Interviewer: The target is an HPr-related phosphotransferase system component from Eubacteriales.

Target sequence: MHEMNAEIELHNPDEVKEFVDAASKCDFDIDVWYNRIIVDAKSLLGVLSMDLRQAIHVRCYGFSQEFGRVLERFAARA

Starting binder sequence: SEEEEERDVEIALRLKKRVKERVGEAIERGEDTEELRAHVRMVIEVLRQLAEESPAYAETFESLIRDFERLERRLQ

Modelled complex:
């Protein structure tokens, strides 16, 4: 089973909710982390608690083409 | 579970500290607060749902809601 990894930016609460809703539809675990803080991507409070002024890392323990498109939509720019 | 509820309280306390810092910065610098206010409102909504779902921690979540409401008022 493939893992997906991405760096994303969530610029406002609506984007956070959209991301969390999409993550919640996946049947595999998804972690979001920045620095030493790791939260469940399926937890709206958890993701809201992160410093969203920073790009955050996403680790998926599975594969979904649909969720991959969501990750690309929010992909961080270098 | 009680473990998940305790984790939510810990998350909310950490978030309160971060939001308080962001509120202070925004006011000091005269920044546009629209996005920060929207963030605080969404946190309050989530905390209300958690309080409703968790009778054991309802007073704790309600206290946190009041704290975030005070922070929201500072942004007006």
């Amino acid at each position: 089973m493939h893992e997906m990894n991405a760096e994303i930016e969530l610029h406002n609460p609506d984007e956070v909710k959209e991301f969390v809703d999409a993550a919640s539809k996946c049947d595999f675990d998804i972690d979001v982390w920045y620095n030493r803080i790791i939260v469940d991507a399926k937890s709206l409070l958890g993701v809201l608690s992160m410093d969203l002024r920073q790009a955050i890392h996403v680790r998926c323990y599975g594969f979904s083409q649909e969720f991959g498109r969501v990750l690309e939509r929010f992909a961080a720019r270098a | 579970s009680e473990e998940e509820e305790e984790r939510d309280v810990e998350i909310a306390l950490r978030l309160k500290k971060r939001v308080k810092e962001r509120v202070g910065e925004a006011i000091e610098r005269g920044e546009d607060t629209e996005e920060l206010r929207a963030h605080v409102r969404m946190v309050i909504e989530v905390l209300r749902q958690l309080a409703e779902e968790s009778p054991a921690y309802a007073e704790t979540f309600e206290s946190l809601i009041r704290d975030f409401e005070r922070l929201e008022r500072r942004l007006q």

Designer: Every structure and outcome here is a model's prediction, plausible but not verified by measurement.

Interviewer: The first candidate combines I11Y and V46M. Binder Ile11, in helix 1, rests on target Leu45 and Gly46, and binder Val46, in helix 2, on target Leu44 and Leu45. What happens?

Designer: The pair is computed to be unfavorable, and the model cannot place the binder reliably. Two larger side chains may crowd target Leu45, though either could be responsible.

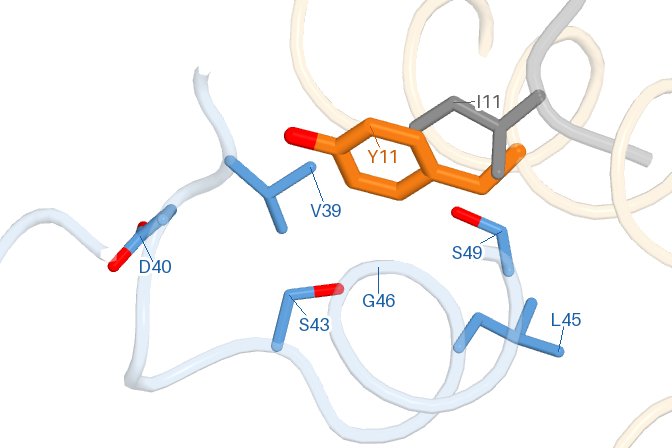
I11Y beside target Ser43, Leu45 and Gly46, with the old side chain gray, the new one orange and target residues blue. In every panel, a dashed line is a polar contact in that particular model; a bond that most other predictions lack is treated as absent in the text.

Interviewer: What about L15V with V46H? Binder Leu15, in helix 1, lies against target Ser49, and Val46 against the same two target leucines.

Designer: This too is computed to be unfavorable, with no dependable binding geometry. Valine is a weaker helix former than leucine, and histidine's ring may fit poorly, but the effects cannot be separated.

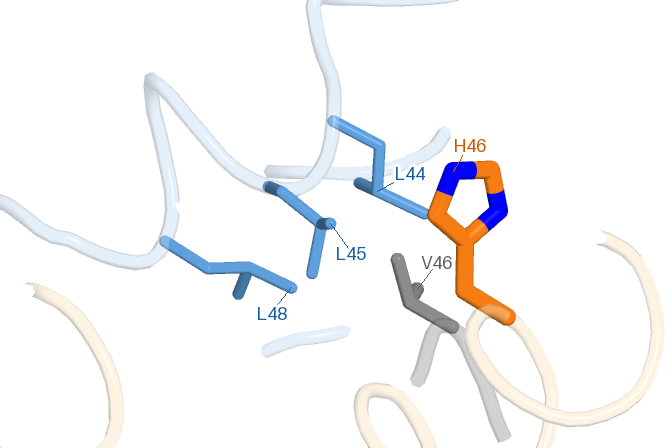
V46H with target Leu44, Leu45 and Leu48.

Interviewer: And L15P with E25K? Besides the Leu15 contact with target Ser49, this involves binder Glu25, which only grazes target Arg53.

Designer: That combination is computed to be strongly unfavorable, and its placement is uncertain. Proline probably disrupts helix 1, while lysine may bring positive charge toward the target's arginine.

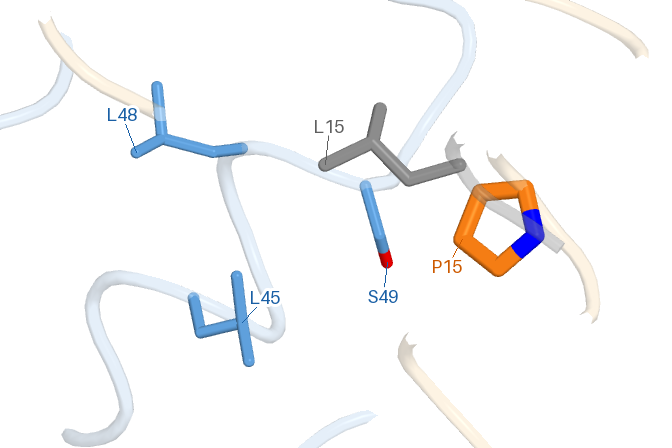
L15P, laid onto the baseline's pose, with target Leu45, Leu48 and Ser49.

Interviewer: In helix 2, binder Glu35 brushes target His11, Asn12 and Pro13, and binder Ala38 sits on that proline. How do E35R and A38R fare?

Designer: Together they are computed to be unfavorable. No trustworthy complex emerges, so I can only suggest that two long, charged side chains are hard to accommodate near target Pro13.

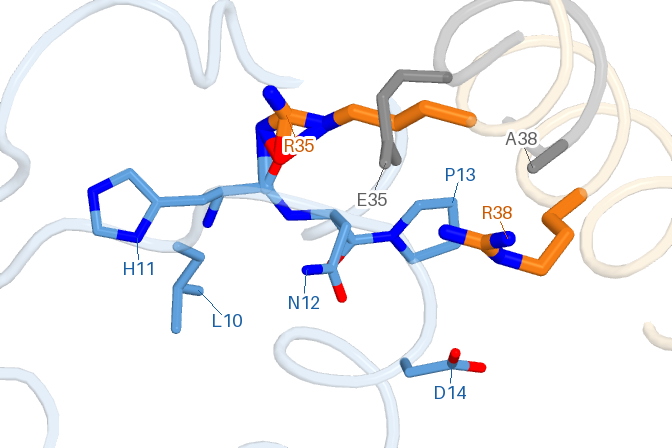
E35R and A38R with target His11, Asn12, Pro13 and Asp14.

Interviewer: Binder Arg14, in helix 1, has no consistent contact with the target. What does R14Y do?

Designer: It is computed to be neutral. The tyrosine just skims target Ile37 and Ser49, probably burying too little surface to matter. Arg14 stays.

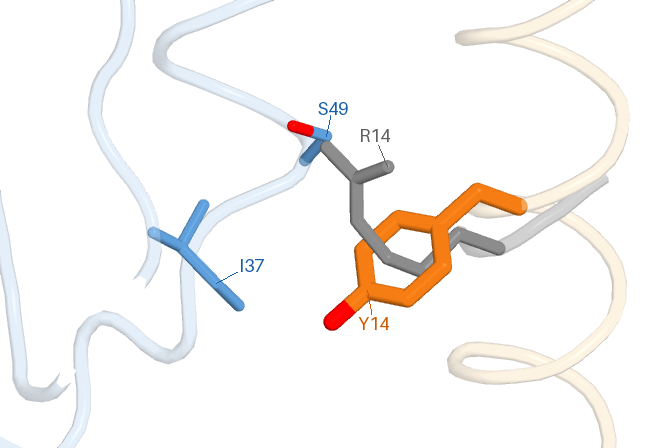
R14Y with target Ile37 and Ser49.

Interviewer: Binder Met42, in helix 2, nestles against target Pro13 and Leu48. What about M42Y?

Designer: The substitution is computed to be unfavorable, leaving no well-defined pose. Flexible methionine may adapt to this nonpolar surface in a way that a rigid ring with a hydroxyl cannot.

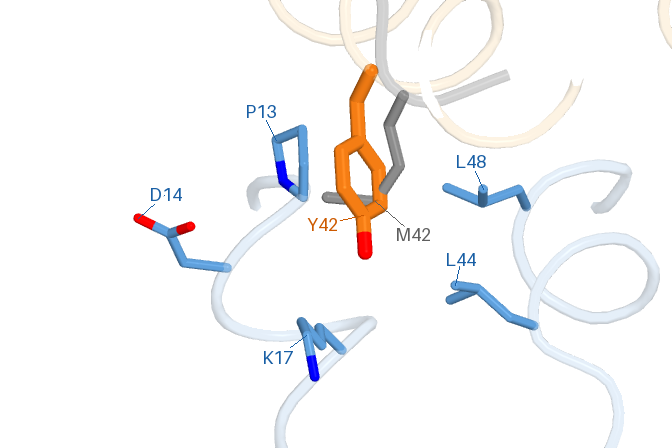
M42Y with target Pro13, Lys17, Leu44 and Leu48.

Interviewer: Binder Asp8, early in helix 1, leans on target Leu45. Does D8N matter?

Designer: Its effect is computed to be negligible. The similarly sized asparagine makes only a glancing contact with that leucine, and the charge seems unimportant. The baseline is still the starting design.

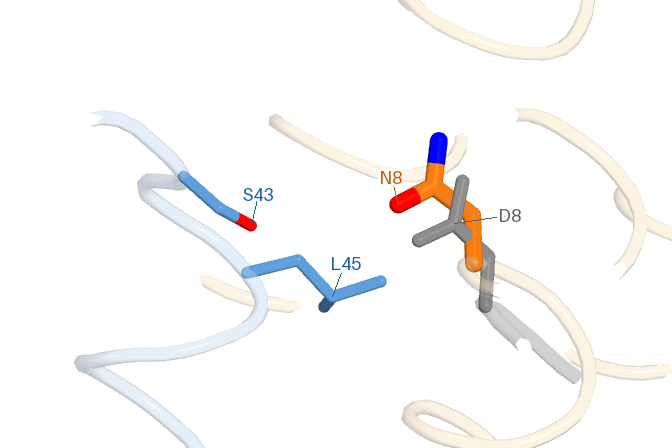
D8N with target Ser43 and Leu45.

Interviewer: Next are E34T and H39L, in helix 2. Binder Glu34 has no steady partner on the target, while binder His39 hydrogen-bonds to the backbone of target Leu48.

Designer: These are computed to be favorable, and both enter the baseline. Leu39 trades the hydrogen bond for nonpolar packing against target Leu48, and Thr34 has no lasting contact. Leucine meeting leucine is a plausible explanation, although neither substitution is tested alone.

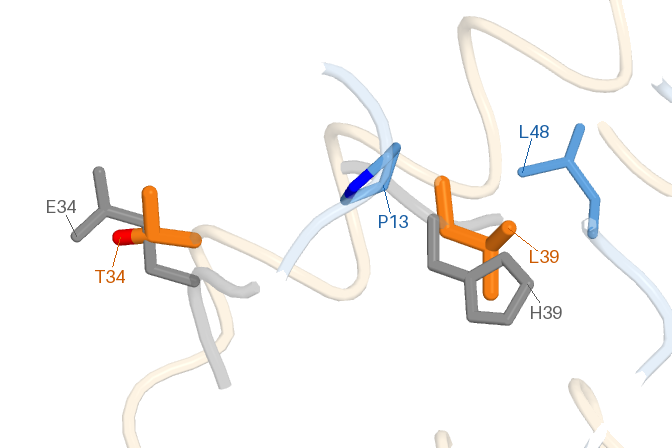
H39L and E34T with target Pro13 and Leu48.

Interviewer: What about I11K with R18Q? Binder Ile11 covers target Leu45 and Gly46, and binder Arg18, also in helix 1, hydrogen-bonds to the backbone of target Ser49 and Met50.

Designer: The candidate is computed to be unfavorable. Lys11 keeps the packing and adds a hydrogen bond to target Ser43, and binder Leu15 reaches target Leu48. However, Gln18 retains only the bond to Ser49. That shorter reach, or the cost of partly burying lysine, may outweigh the gains.

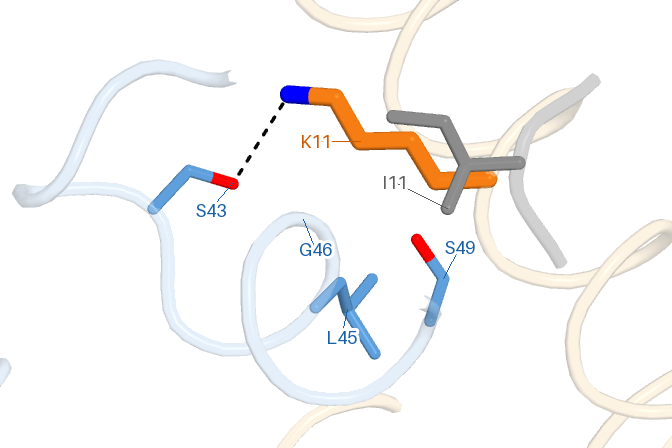
I11K with target Ser43, Leu45, Gly46 and Ser49.

Interviewer: Binder Glu52, in helix 2, makes no persistent target contact. What comes of E52R?

Designer: The charge reversal is computed to be neutral and is not kept. Arginine finds no partner either, so the position probably lies outside the interface.

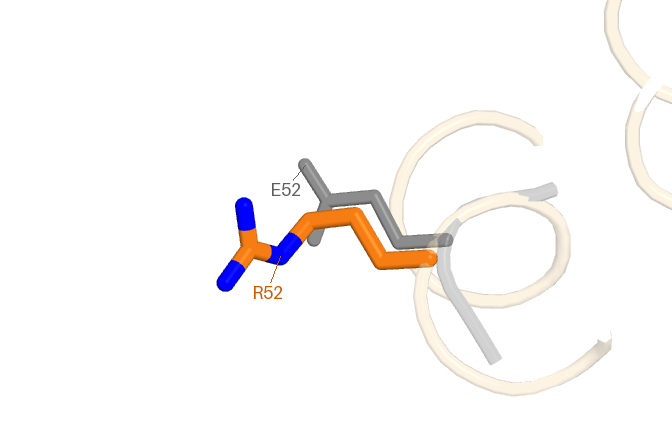
E52R, with no target residue close enough to be drawn.

Interviewer: Binder Leu15 still lies against target Ser49. How does L15A fare?

Designer: It is computed to be favorable and joins the baseline. Alanine only lightly touches target Leu45 and Ser49, but its neighbors rearrange. Binder Arg18 packs against target Ile37 and hydrogen-bonds to Ser49's side chain instead of its backbone. Binder Arg22 gains a salt bridge with target Asp51, while Ile11 loses target Gly46. A small residue that favors helices probably lets helix 1 settle more comfortably.

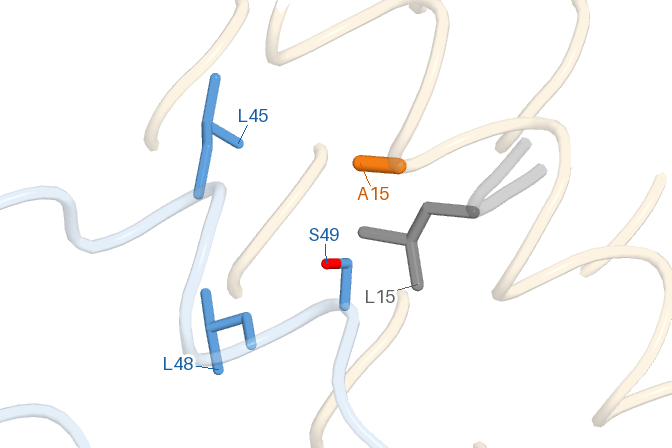
L15A with target Leu45, Leu48 and Ser49.

Interviewer: Then R18A with V19L? Binder Arg18 has those contacts with target Ile37 and Ser49, and binder Val19 just grazes Ser49.

Designer: This pair is computed to be unfavorable. Ala18 scarcely reaches target Ser49, and Leu19 only brushes target Leu48. Binder Ala15 now presses on Ser49, and Leu39 moves from target Leu48 to Pro13. Losing arginine's packing and hydrogen bond is a likely cost, though Leu19 may contribute.

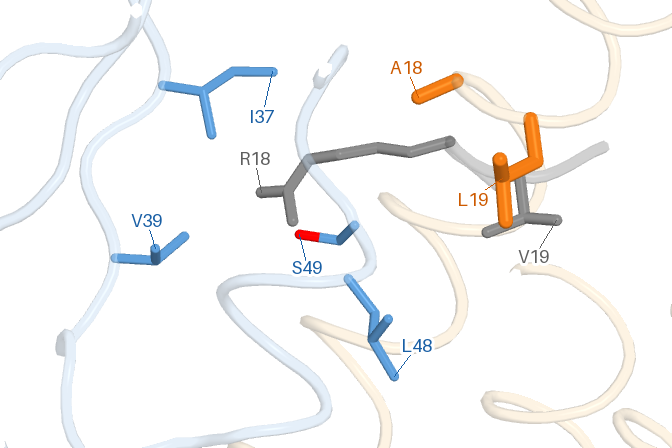
R18A and V19L with target Ile37, Val39, Leu48 and Ser49.

Interviewer: Binder Val43, in helix 2, sits against target Leu45 and Leu48. What does V43W do?

Designer: Tryptophan is computed to be strongly unfavorable. It keeps both leucines and reaches target Ser49, while binder Asp8 and Leu50 gain contact with target Leu45. But binder Arg18 loses its packing on target Ile37 and Ser49, and its hydrogen bond returns to the serine's backbone. The large ring probably wedges helix 1 out of position despite the added contacts.

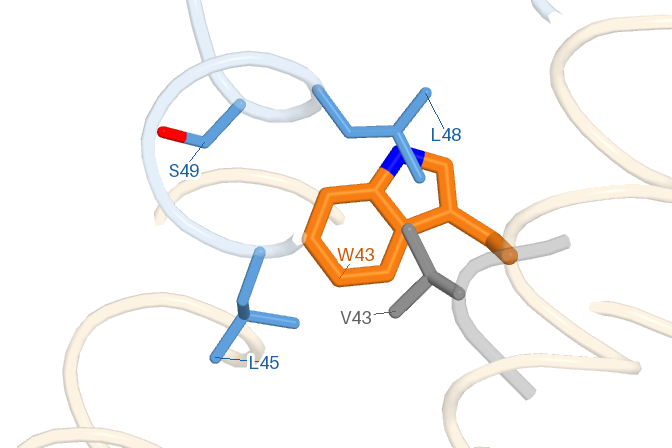
V43W with target Leu45, Leu48 and Ser49.

Interviewer: And A15N with R22W? Binder Ala15 lightly touches target Leu45 and Ser49. Binder Arg22 pairs with target Asp51 and lies against the like-charged Arg53.

Designer: Together these are computed to be strongly unfavorable. Asn15 hydrogen-bonds to target Leu45's backbone and contacts Ser49, while Trp22 spreads over target Ser49, Met50 and Asp51. The Asp51 salt bridge disappears, along with binder Arg18's bond to Ser49 and the salt bridges from binder Glu25 and Glu31 to target Arg53. Added bulk at either site may disturb this polar network.

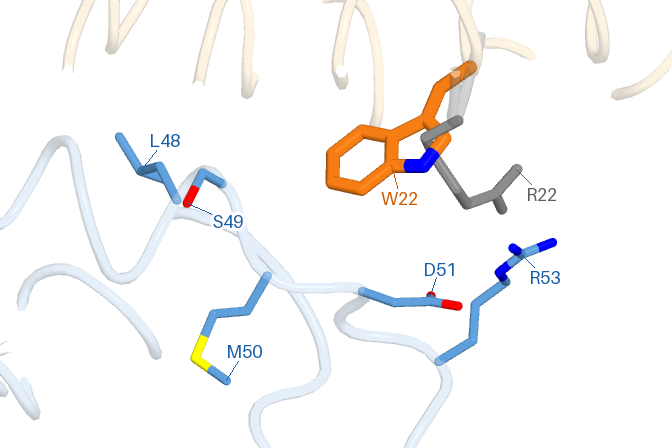
R22W with target Ser49, Met50, Asp51 and Arg53.

Interviewer: Binder Leu39 rests on target Leu48. What about L39K?

Designer: Lysine is computed to be unfavorable, even though it keeps that contact and hydrogen-bonds to the backbone of target Leu48 and Met50. Those bonds probably fail to repay the cost of taking a charge out of water. Like the earlier histidine, it suggests this site prefers nonpolar packing to hydrogen bonding.

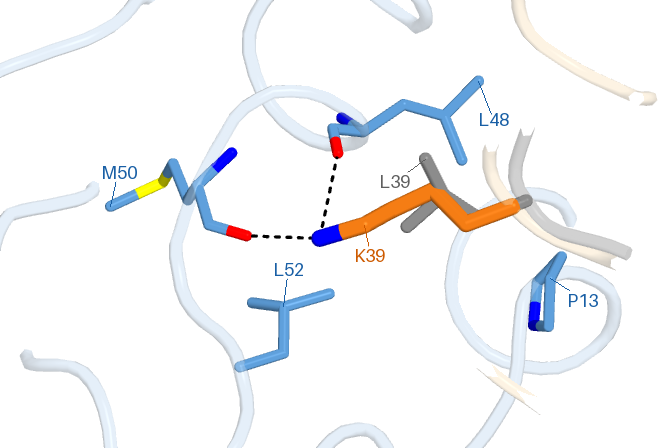
L39K with target Pro13, Leu48, Met50 and Leu52.

Interviewer: How about E25W with V43M? Binder Glu25 forms a salt bridge with target Arg53, and Val43 contacts target Leu45 and Leu48.

Designer: The combination is computed to be unfavorable. Trp25 has no stable contact, and Met43 extends to target Ser49, as tryptophan does there. Binder Leu39 gains target Pro13 and Arg29 is no longer near target Arg53, but the lost salt bridge or crowding at position 43 may count for more.

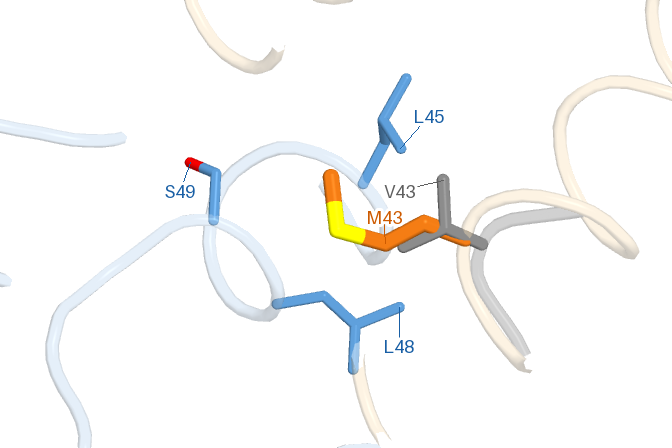
V43M with target Leu45, Leu48 and Ser49.

Interviewer: Binder Glu31, in the loop between the helices, also pairs with target Arg53. What does E31L do?

Designer: That is computed to be unfavorable. Leucine hardly reaches the arginine, and binder Arg22's salt bridge with target Asp51 goes too. The acidic side chain appears to steady this charged edge.

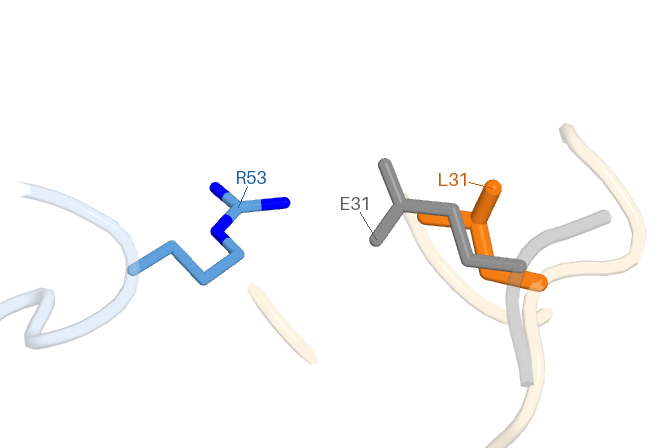
E31L with target Arg53.

Interviewer: Binder Val46 lies on target Leu44 and Leu45. What happens with V46E?

Designer: Glutamate is computed to be favorable and becomes part of the baseline. It still packs against target Leu45, and hydrogen-bonds to target Ser43 and the backbone of Leu44 and Leu45. Its carboxylate probably caps exposed backbone NH groups at the start of that target helix, which methionine and histidine are less suited to do.

The pose shifts as well. Binder Ala12 meets target Leu45, Arg14 meets Ser49, and Ala15 meets Leu48. Binder Arg18 gives up target Ile37 and its bond to the Ser49 side chain, and Arg22 loses target Asp51.

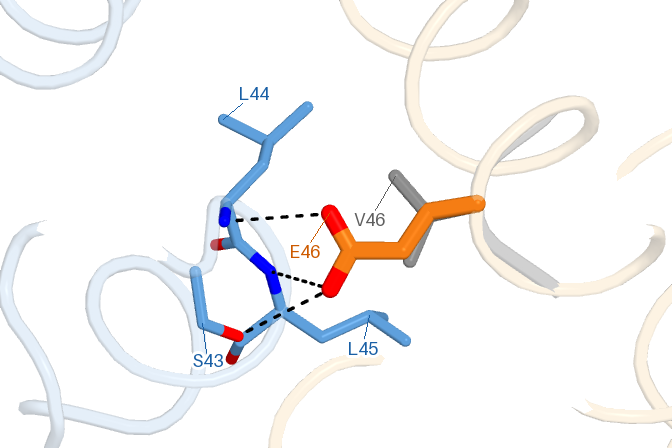
V46E with target Ser43, Leu44 and Leu45, the old binder laid onto the new pose.

Interviewer: Which design is best overall?

Designer: The one carrying L15A, E34T, H39L and V46E. It is computed to be far more favorable than the start, with a confidently predicted interface.

Its sequence is: SEEEEERDVEIALRAKKRVKERVGEAIERGEDTTELRALVRMVIEELRQLAEESPAYAETFESLIRDFERLERRLQ

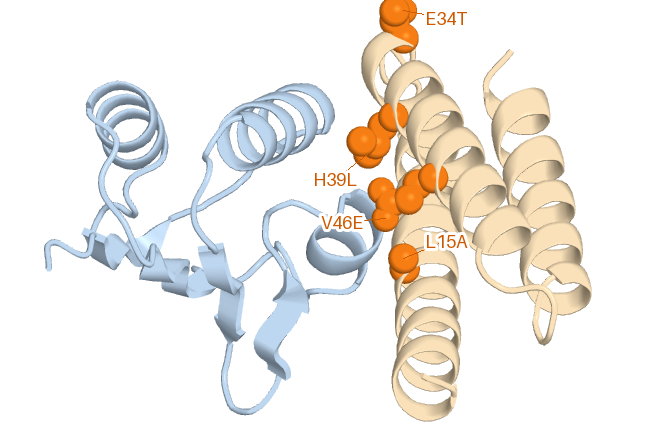
The whole final complex, target pale blue and binder pale orange, with side chains that differ from the start as orange spheres.

Interviewer: What does this target want from a binder?

Designer: The predictions favor nonpolar cover for target Pro13, Leu44, Leu45 and Leu48, supplied by binder Ile11, Ala12, Val19, Leu36, Leu39, Met42, Val43 and Leu47. They favor a small alanine at binder position 15, compact valine at 43, flexible methionine at 42 and leucine at 39.

Polar side chains are favored where they have well-placed partners: binder Glu46 at target Ser43 and the adjoining backbone, and binder Arg18, which in the final pose bonds to the backbone of target Ser49 and Met50. Acidic residues facing target Arg53 look useful before the pose shifts, although those salt bridges are not part of the final interface.

The predictions argue against large rings at binder positions 42 and 43, lysine at 39, and probably proline within helix 1. Extra contacts or hydrogen bonds do not ensure stronger predicted binding when they come with crowding or a poorly placed charge.